This is a nanobody design run against N-acetyltransferase GCN5 from Streptomyces, and the sequence shown may be only one domain of the protein.

Target sequence: MIIEPRTVAPGVVLRLATLDDAAGLARAYSENRDHLRPWEPHRAPEFFTAEGQTARLGELTALRREGRMVPWVLDDEREGIVGIVNLSNIVRGAFQSGSLGYWVAARRAGRGLATAAVTAVCRAAADDLGMHRVEAGTVIANAASQRVLEKCGFERFGTARNYLHIDGAWRDHYLFQRILHDREPR

Starting nanobody, with residues numbered sequentially along the chain shown: QVQLVETGGGLVQAGGSLRLSCAASGNIGSLNRVGWYRQAPGKQRELVAAIYSDVYIKYADSVQGRFTISRDNAKNAVYLQMNSLTPEDTAVYFCNALRLHLNPYIPWKDYWGQGTQVTVSS

Here is the predicted structure of the unmutated complex.
């Protein structure tokens, strides 16, 4: 299955991540480390290197070939990688669901880019992947992420106490889902 | 808990060939990177060749076309065939493996062999 690139903002394309993105991802994660720290679990130092991202992208590519993962980058024509969106833990059968994770660069936050990107990925999940449902979790204090999910048609369905260890503590999360279509599982 | 043991190093004249072998105590098919690094006297350790999750093989520019990495999952081994050797290839060669996890709570683990000396005489 080919998933085509999509323009989601002027000069910004949502496209599948490739092994050629290793250096760009290492740079983007390094430049946004403080921005992401309150919302993402701790990462080993190797994560922030081109060699570490090459290894990680190899694994993501293998999982994509198995239908279990789809990784996207937000590629700005002038600035390079300004964000990511991933569908992970994709399970078929009666479940037909996957988990959404995303972030945009600090300098692009609050300008509609995350909303546009998540909207485009949900469309791809429904139309190209045939998925029934996407779920996402966000730290309760992360009002911006909650707003993005709500704008994209997600509904909150639960609260998970002490869900993930982030920035020195176990953090409560709100759990969201979006139902994409009613068609029978294939 | 992966142990890596290199063999096949030695002395060789310029223009010659050597084949390095790395035996692993664990399943190398489950590792996200397996490969070879080298360190010459007074220099930093550098990547020579690596296999990433059966998806991609990367070579350093200085060895491309002369060296070939391969692996045999049934024998739990990684090989480096080195042809057209020059004195600049003289170094200690280390087998390396990386286990990563996409779950951020599981730390990445880097495994290193003890190294094998390759010396290329002019």
């Amino acid at each position: 299955m080919i998933i085509e690139p999509r323009t989601v903002a002027p000069g910004v394309v949502l496209r599948l991540a490739t092994l050629d993105d290793a250096a760009g991802l290492a740079r983007a994660y390094s430049e946004n480390r403080d921005h992401l720290r309150p919302w993402e679990p701790h990462r080993a130092p190797e994560f922030f290197t081109a060699e570490g991202q090459t290894a990680r992208l190899g694994e993501l590519t293998a999982l994509r070939r198995e239908g279990r993962m789809v990784p996207w980058v937000l590629d700005d024509e002038r600035e390079g990688i300004v964000g990511i969106v991933n569908l992970s833990n994709i399970v078929r059968g009666a479940f037909q669901s996957g988990s959404l994770g995303y972030w945009v660069a600090a300098r692009r936050a609050g300008r509609g880019l995350a909303t546009a990107a998540v909207t485009a990925v949900c469309r791809a999940a429904a139309d190209d992947l045939g998925m029934h449902r996407v779920e996402a979790g966000t730290v309760i204090a992360n009002a911006a992420s909650q707003r993005v999910l709500e704008k994209c048609g997600f509904e909150r369905f639960g609260t998970a106490r002490n869900y993930l260890h982030i920035d020195g503590a176990w953090r409560d999360h709100y759990l969201f889902q979006r139902i994409l279509h009613d068609r029978e599982p294939r | 808990q992966v142990q890596l043991v290199e063999t096949g190093g030695g002395l060789v004249q310029a223009g010659g060939s050597l084949r390095l072998s790395c035996a692993a105590s664990g399943n190398i098919g489950s590792l996200n990177r397996v490969g070879w690094y080298r360190q010459a006297p007074g220099k930093q350790r550098e990547l020579v060749a690596a296999i990433y999750s059966d998806v991609y093989i990367k070579y350093a520019d200085s060895v491309q076309g002369r060296f070939t990495i391969s692996r045999d999952n049934a024998k739990n081994a990684v090989y480096l065939q080195m042809n057209s050797l020059t004195p600049e290839d003289t170094a200690v060669y280390f087998c390396n493996a990386l286990r990563l996890h996409l779950n951020p709570y599981i730390p990445w683990k880097d495994y290193w062999g003890q190294g094998t000396q390759v010396t290329v005489s002019s």

Nothing here was tested in the laboratory: the structures are computed, and every effect on binding is a model's prediction.

Q: Might the Y52S, D54A variant, with both substitutions in CDR2 of the starting design, be expected to bind the target more poorly?

A: Yes, much poorer binding is expected, so the starting design remains the best design so far. In that design, the binder's Y52 lies against the target's T54 and A55, while D54 comes only loosely near the target's R65. The double mutant has no reliably modelled pose, so its new contacts are unknown. Serine offers far less surface than tyrosine, and alanine removes a negative charge near an arginine. Either loss could plausibly matter, but the two were made together and cannot be separated here.

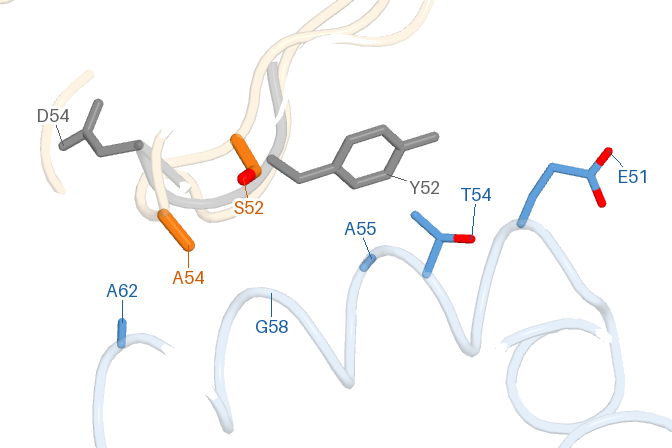
Close-up of Y52S and D54A laid onto the earlier design's pose, with the old side chains gray, the new ones orange and the target's residues blue, including E51, T54, A55, G58 and A62. The close-ups each come from a single predicted structure, whose polar contacts are dashed; the text counts only contacts that most of the models share.

Q: Imagine a version of this binder that differs from the best design so far only by S53T, also in CDR2. How would its affinity for the target compare?

A: Far lower predicted affinity than the reference, which stays in place. The binder's S53 sits at the edge of contact with the target's G58, E59 and A62. Threonine keeps the hydroxyl and adds one methyl group, so this is a small change in chemistry. The added bulk may be poorly tolerated beside the target, but that is only an inference: the model gives no dependable pose for the mutant, and the contacts do not really explain so large a drop.

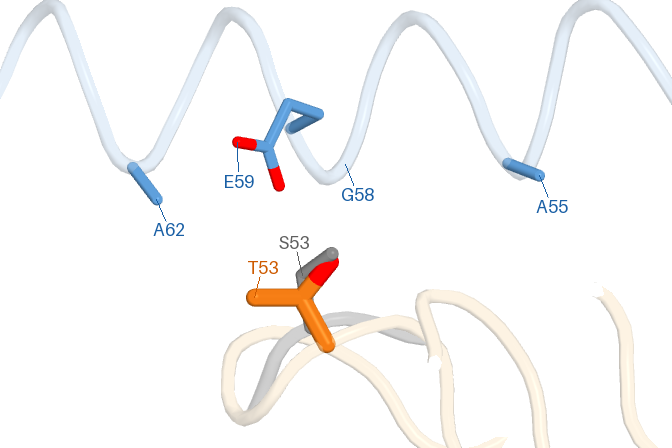
Close-up of S53T, with the target's A55, G58, E59 and A62 drawn.

Q: For my report I need a short answer, if you would be so kind: what is the expected effect on binding of Y56M in CDR2 together with L102Y in CDR3?

A: Expected to diminish binding severely, so neither substitution is kept. In the best design so far, the binder's Y56 rests against the target's L19 and T54, and its L102 covers the target's E59 and L60. Where the replacements would settle is unclear, because the modelled pose is not trustworthy. One possible reason is size: tyrosine is much bulkier than the leucine it replaces at 102. Still, Y56M changes at the same time, and the pair does not reveal which substitution does the damage.

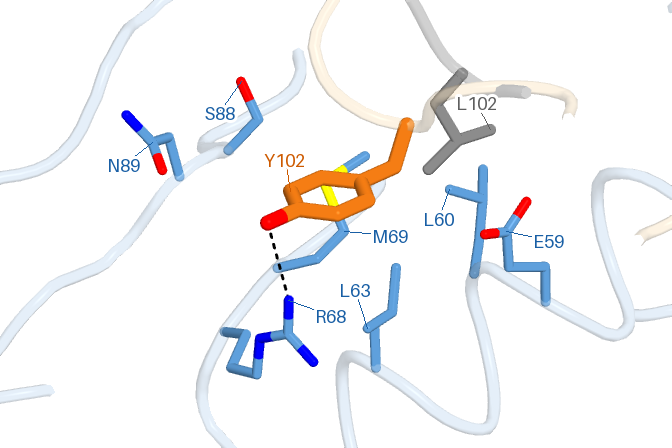
Close-up of L102Y, with the target's E59, L60, L63, R68, M69, S88 and N89 drawn.

Q: Before I put N103E, a substitution in CDR3, on the order sheet, tell me: does it hurt binding to the target?

A: No, it is predicted to help, and N103E is carried forward in the new best design so far. Residue 103 has no lasting contact with the target either before or after the change. The differences appear in its neighbors. The backbone of the binder's L102 now hydrogen-bonds to the target's R43, and Y105 gains both a backbone-to-backbone hydrogen bond and packing with the target's H42. In exchange, Y105 loses a side-chain hydrogen bond to the backbone of the target's H165. The new negative charge may suit a region containing R43, but no direct contact confirms that.

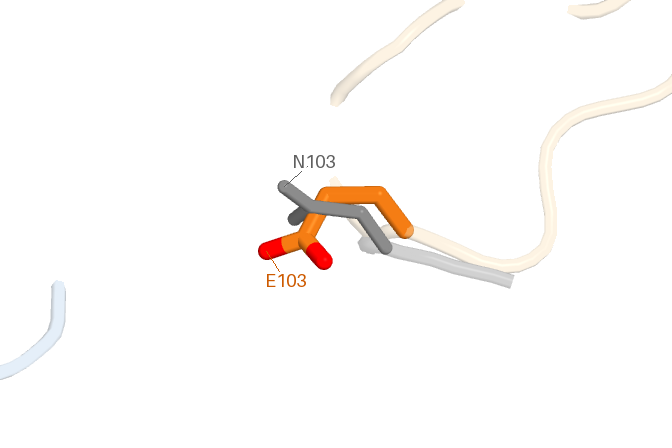
Close-up of N103E, with no target residue close enough to be drawn.

Q: True or false: R33E in CDR1, combined with Y105N in CDR3, makes the binder a weaker binder of the target.

A: True, by prediction it becomes much weaker, and the N103E design remains the best design so far. There, the binder's R33 forms a salt bridge with the target's E51. Its Y105 covers the target's P41, H42 and H165, with hydrogen bonds to H42 and H165. R33E would replace an attraction to E51 with two like charges, and Y105N would remove an aromatic ring. Both are plausible causes, but the mutant's pose is too uncertain to show what happens, and the effects cannot be divided between the two.

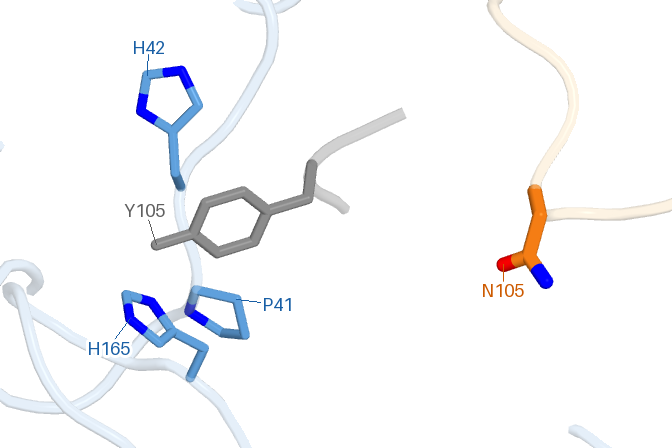
Close-up of Y105N laid onto the earlier design's pose, with the target's P41, H42 and H165 drawn.

Q: I was wondering whether you might tell me if the L100T change in CDR3 makes this binder a weaker binder of the target.

A: Yes, a weaker binder is predicted, so L100 stays. Leucine at this position lies against the target's A55 and E59. Threonine instead makes a hydrogen bond to E59, while the hydrogen bond from the binder's S53 to that same residue disappears. The mutant therefore gains one polar contact, loses another and gives up the leucine's greasy packing. That loss of nonpolar surface is a reasonable explanation for the decline.

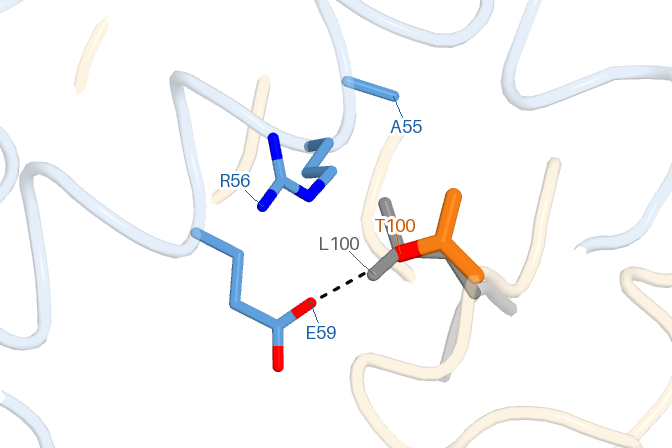
Close-up of L100T, with the target's A55, R56 and E59 drawn.

Q: Might the Y105L variant, a CDR3 substitution, be expected to bind the target more poorly?

A: Yes, much poorer binding is expected, and the best design so far does not change. Y105 reaches the target's P41, H42 and H165 and hydrogen-bonds to both histidines. Leucine retains only packing against H42. Farther away, the binder's Y52 also loses its hydrogen bond to the target's E51. Leucine is nonpolar but has no aromatic ring, which suggests that greasiness alone is not enough here.

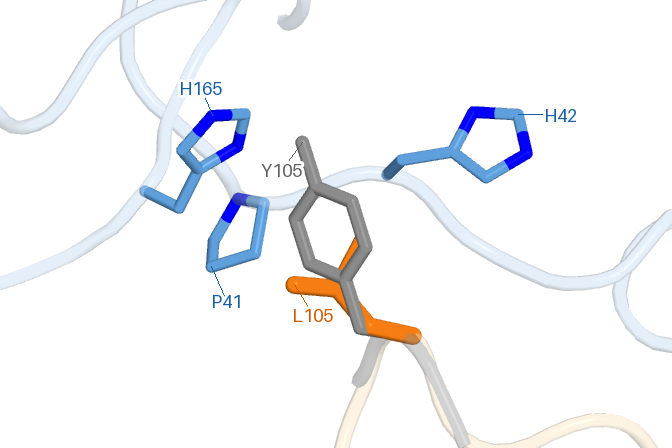
Close-up of Y105L, with the target's P41, H42 and H165 drawn.

Q: Imagine a version of this binder that differs from the best design so far only by L100S. How would its affinity for the target compare?

A: Lower predicted affinity than the reference, so the leucine is retained. Serine leaves only a faint contact with the target's A55 and E59, where L100 had packed firmly. The binder's S53 again loses its hydrogen bond to E59, although V55 picks up a contact with the target's G58. The likely reason is that serine is too small and polar to replace leucine's nonpolar surface.

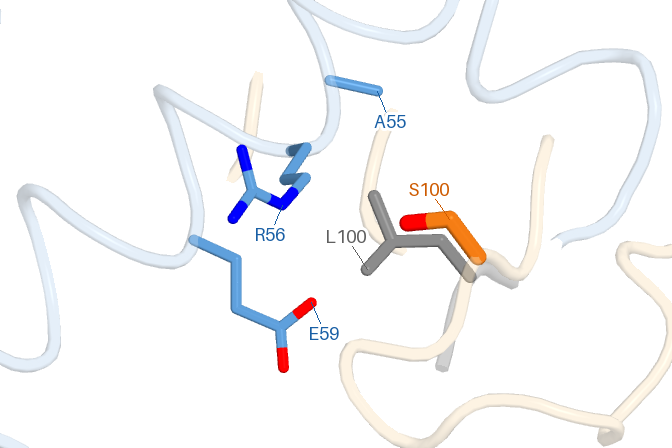
Close-up of L100S, with the target's A55, R56 and E59 drawn.

Q: For my report I need a short answer, if you would be so kind: what is the expected effect of Y52R in CDR2 on binding?

A: Expected to diminish binding severely; Y52 is kept. In the best design so far, this tyrosine lies along the target's E51, T54 and A55 and hydrogen-bonds to E51. Arginine's positive charge might look suited to E51, yet the prediction does not favor it. A likely reason is the loss of the aromatic ring's broad contact surface. The mutant lacks a dependable pose, so whether arginine ever meets E51 is unknown.

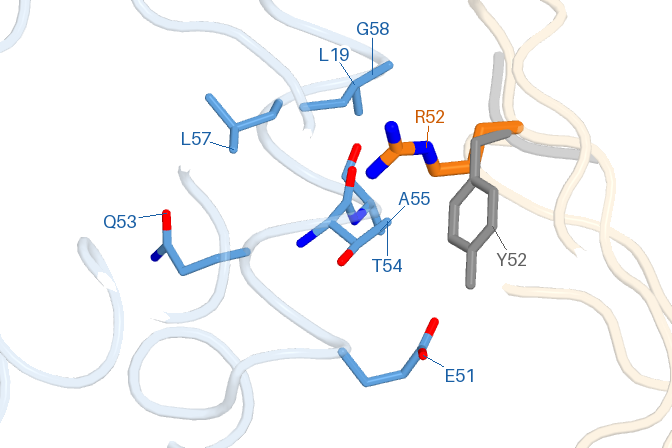
Close-up of Y52R laid onto the earlier design's pose, with the target's L19, E51, Q53, T54, A55, L57 and G58 drawn.

Q: Before I put Y105I, in CDR3, on the order sheet, tell me: does it hurt binding to the target?

A: Yes, binding is predicted to suffer, and Y105 remains. Isoleucine keeps only a marginal contact with the target's H165. The packing against P41 and H42 is gone, as are the hydrogen bonds to H42 and H165. The backbone hydrogen bond from the binder's L102 to the target's R43 is lost too. As an inference, a branched aliphatic side chain cannot supply the flat aromatic surface that tyrosine brings to this site.

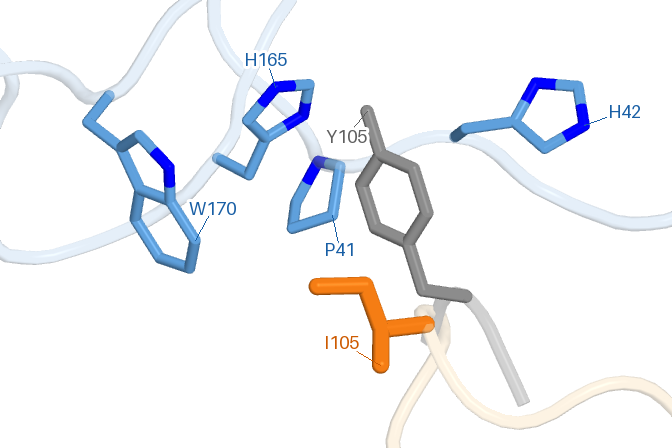
Close-up of Y105I, with the target's P41, H42, H165 and W170 drawn.

Q: True or false: Y105F makes the binder a weaker binder of the target.

A: False; its predicted binding barely shifts. With no gain, the best design so far keeps its tyrosine. Phenylalanine still covers the target's P41, H42 and H165, and the backbone-to-backbone hydrogen bond with H42 survives. Only the hydrogen bond to H165 goes, as expected when the hydroxyl is removed. This suggests that the aromatic ring contributes more than the hydroxyl does.

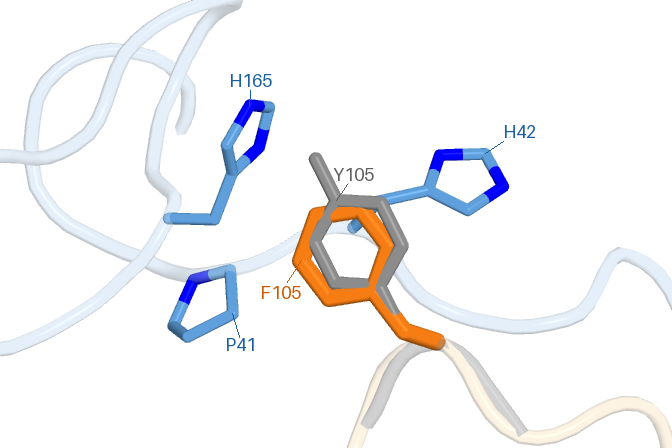
Close-up of Y105F, with the target's P41, H42 and H165 drawn.

Q: I was wondering whether you might tell me if the L102N change in CDR3 makes this binder a weaker binder of the target.

A: Yes, a much weaker binder is predicted, and L102 is retained. Leucine's side chain packs against the target's E59 and L60, while its backbone hydrogen-bonds to R43. Asparagine is polar and would be a poor partner for L60, which may explain the drop. With no confidently modelled pose, the fate of the backbone hydrogen bond is unknown.

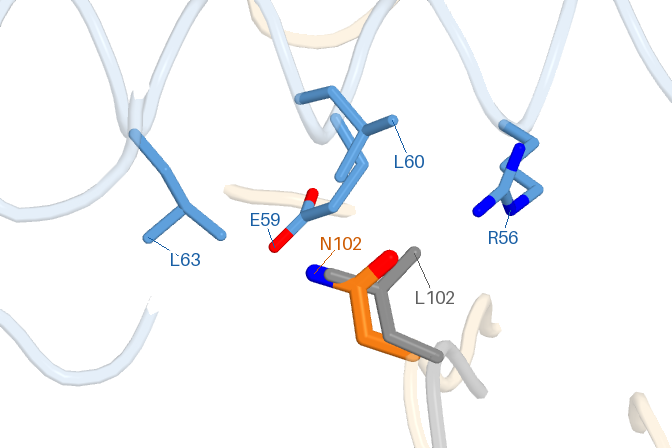
Close-up of L102N, with the target's R56, E59, L60 and L63 drawn.

Q: Might a variant carrying Y56L in CDR2 and L100I in CDR3 be expected to bind the target more poorly?

A: No; binding should be similar, and neither substitution is carried forward. L56 still packs against the target's L19, and I100 lies against A55 and R56 rather than A55 and E59. Elsewhere, the binder's V55 trades A62 for G58, Y52 loses its hydrogen bond to E51, and Y105 loses contact with P41. Both replacements preserve nonpolar surface, which may be why the pair holds up, although one could be masking a cost of the other.

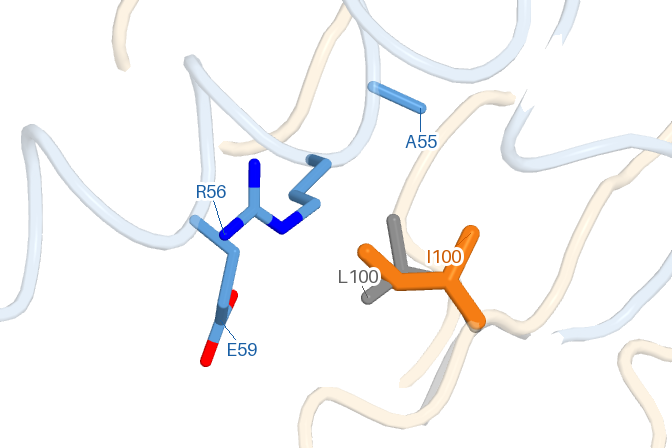
Close-up of L100I, with the target's A55, R56 and E59 drawn.

Q: Imagine a version of this binder that differs from the best design so far only by R33Y, in CDR1. How would its affinity for the target compare?

A: Far lower predicted affinity than the reference, so R33 stays. The arginine forms a salt bridge with the target's E51. Tyrosine carries no positive charge with which to replace it, and that is the likeliest reason for the decline. The mutant's own contacts cannot be read, since its pose is not reliably predicted.

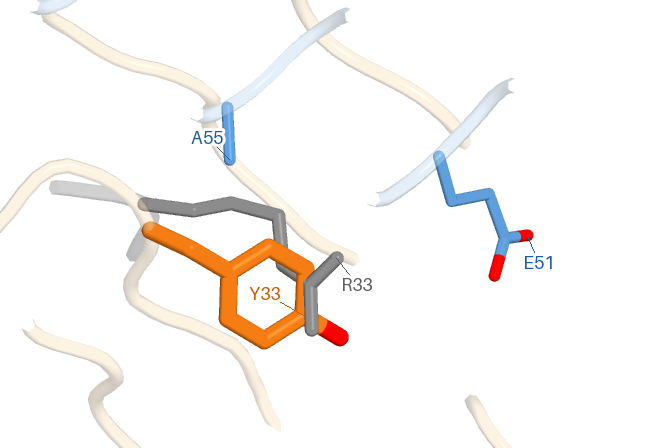
Close-up of R33Y, with the target's E51 and A55 drawn.

Q: For my report I need a short answer, if you would be so kind: what is the expected effect on binding of I106E together with D110N, both in CDR3?

A: Expected to enhance binding, so both substitutions join N103E in the new best design so far. The contacts do not readily explain the gain. E106 only grazes the target's A44, and N110 makes no steady contact. The binder's V55 gains G58, but R33 loses its salt bridge with E51, Y52 loses its hydrogen bond to E51, and L100 no longer packs against E59. One possible factor is charge: in the starting design, D110 sat near the target's negatively charged E46, and asparagine is neutral. The pair does not show which substitution helps.

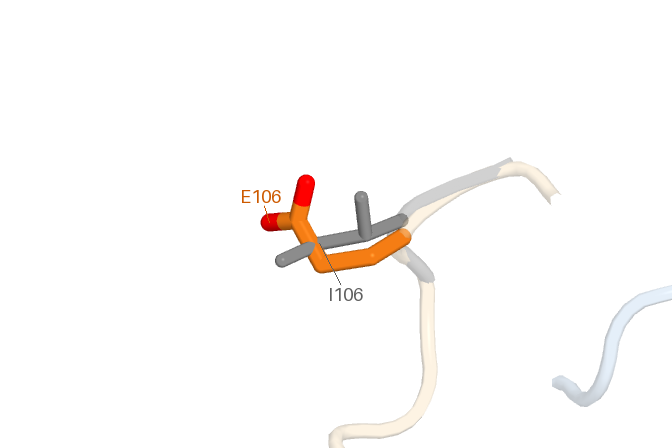
Close-up of I106E, with no target residue close enough to be drawn.

The best design overall carries N103E, I106E and D110N, and is predicted to bind far better than the starting design, with moderate confidence in its modelled interface.

Final design: QVQLVETGGGLVQAGGSLRLSCAASGNIGSLNRVGWYRQAPGKQRELVAAIYSDVYIKYADSVQGRFTISRDNAKNAVYLQMNSLTPEDTAVYFCNALRLHLEPYEPWKNYWGQGTQVTVSS

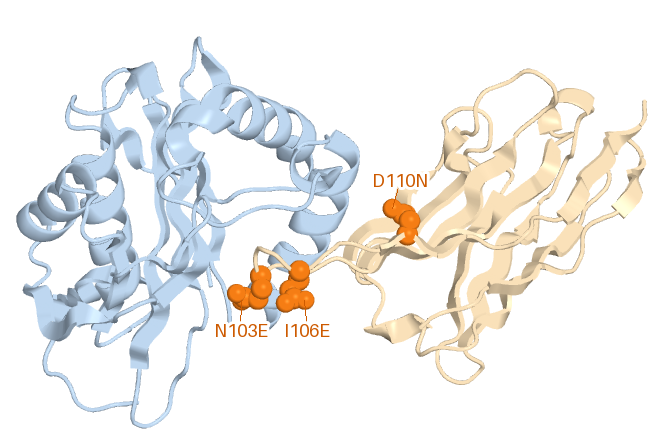
The whole final complex, with the target pale blue, the binder pale orange and the side chains that differ from the start shown as orange spheres.

Q: What, then, does this target want from a binder?

A: The predictions favor an aromatic side chain at 105, set against the target's P41, H42 and H165. Phenylalanine roughly matches tyrosine there, while leucine and isoleucine fall short. At 100, they favor a nonpolar aliphatic side chain near A55: serine and threonine are worse, while isoleucine is tolerated alongside Y56L. Leucine is the safest choice at 102, beside E59 and L60. Asparagine fails there, and tyrosine fails in combination with Y56M.

In CDR2, the predictions favor tyrosine at 52, against T54 and A55, over arginine, and serine also fares badly when paired with D54A. S53 is best left alone, since even threonine is costly. Position 56 seems to accept leucine near L19, though that was seen only together with L100I.

Arginine is favored at 33, near the acidic E51. Tyrosine is much worse, and glutamate fails alongside Y105N. Yet the final model shows no salt bridge there, so its exact role remains uncertain. Finally, substitutions with little direct contact can still matter: glutamate at 103 is favored on its own, whereas glutamate at 106 and asparagine at 110 are supported only as a pair. What to avoid is trading the aromatic or greasy contacts at 52, 100, 102 and 105 for small or polar side chains.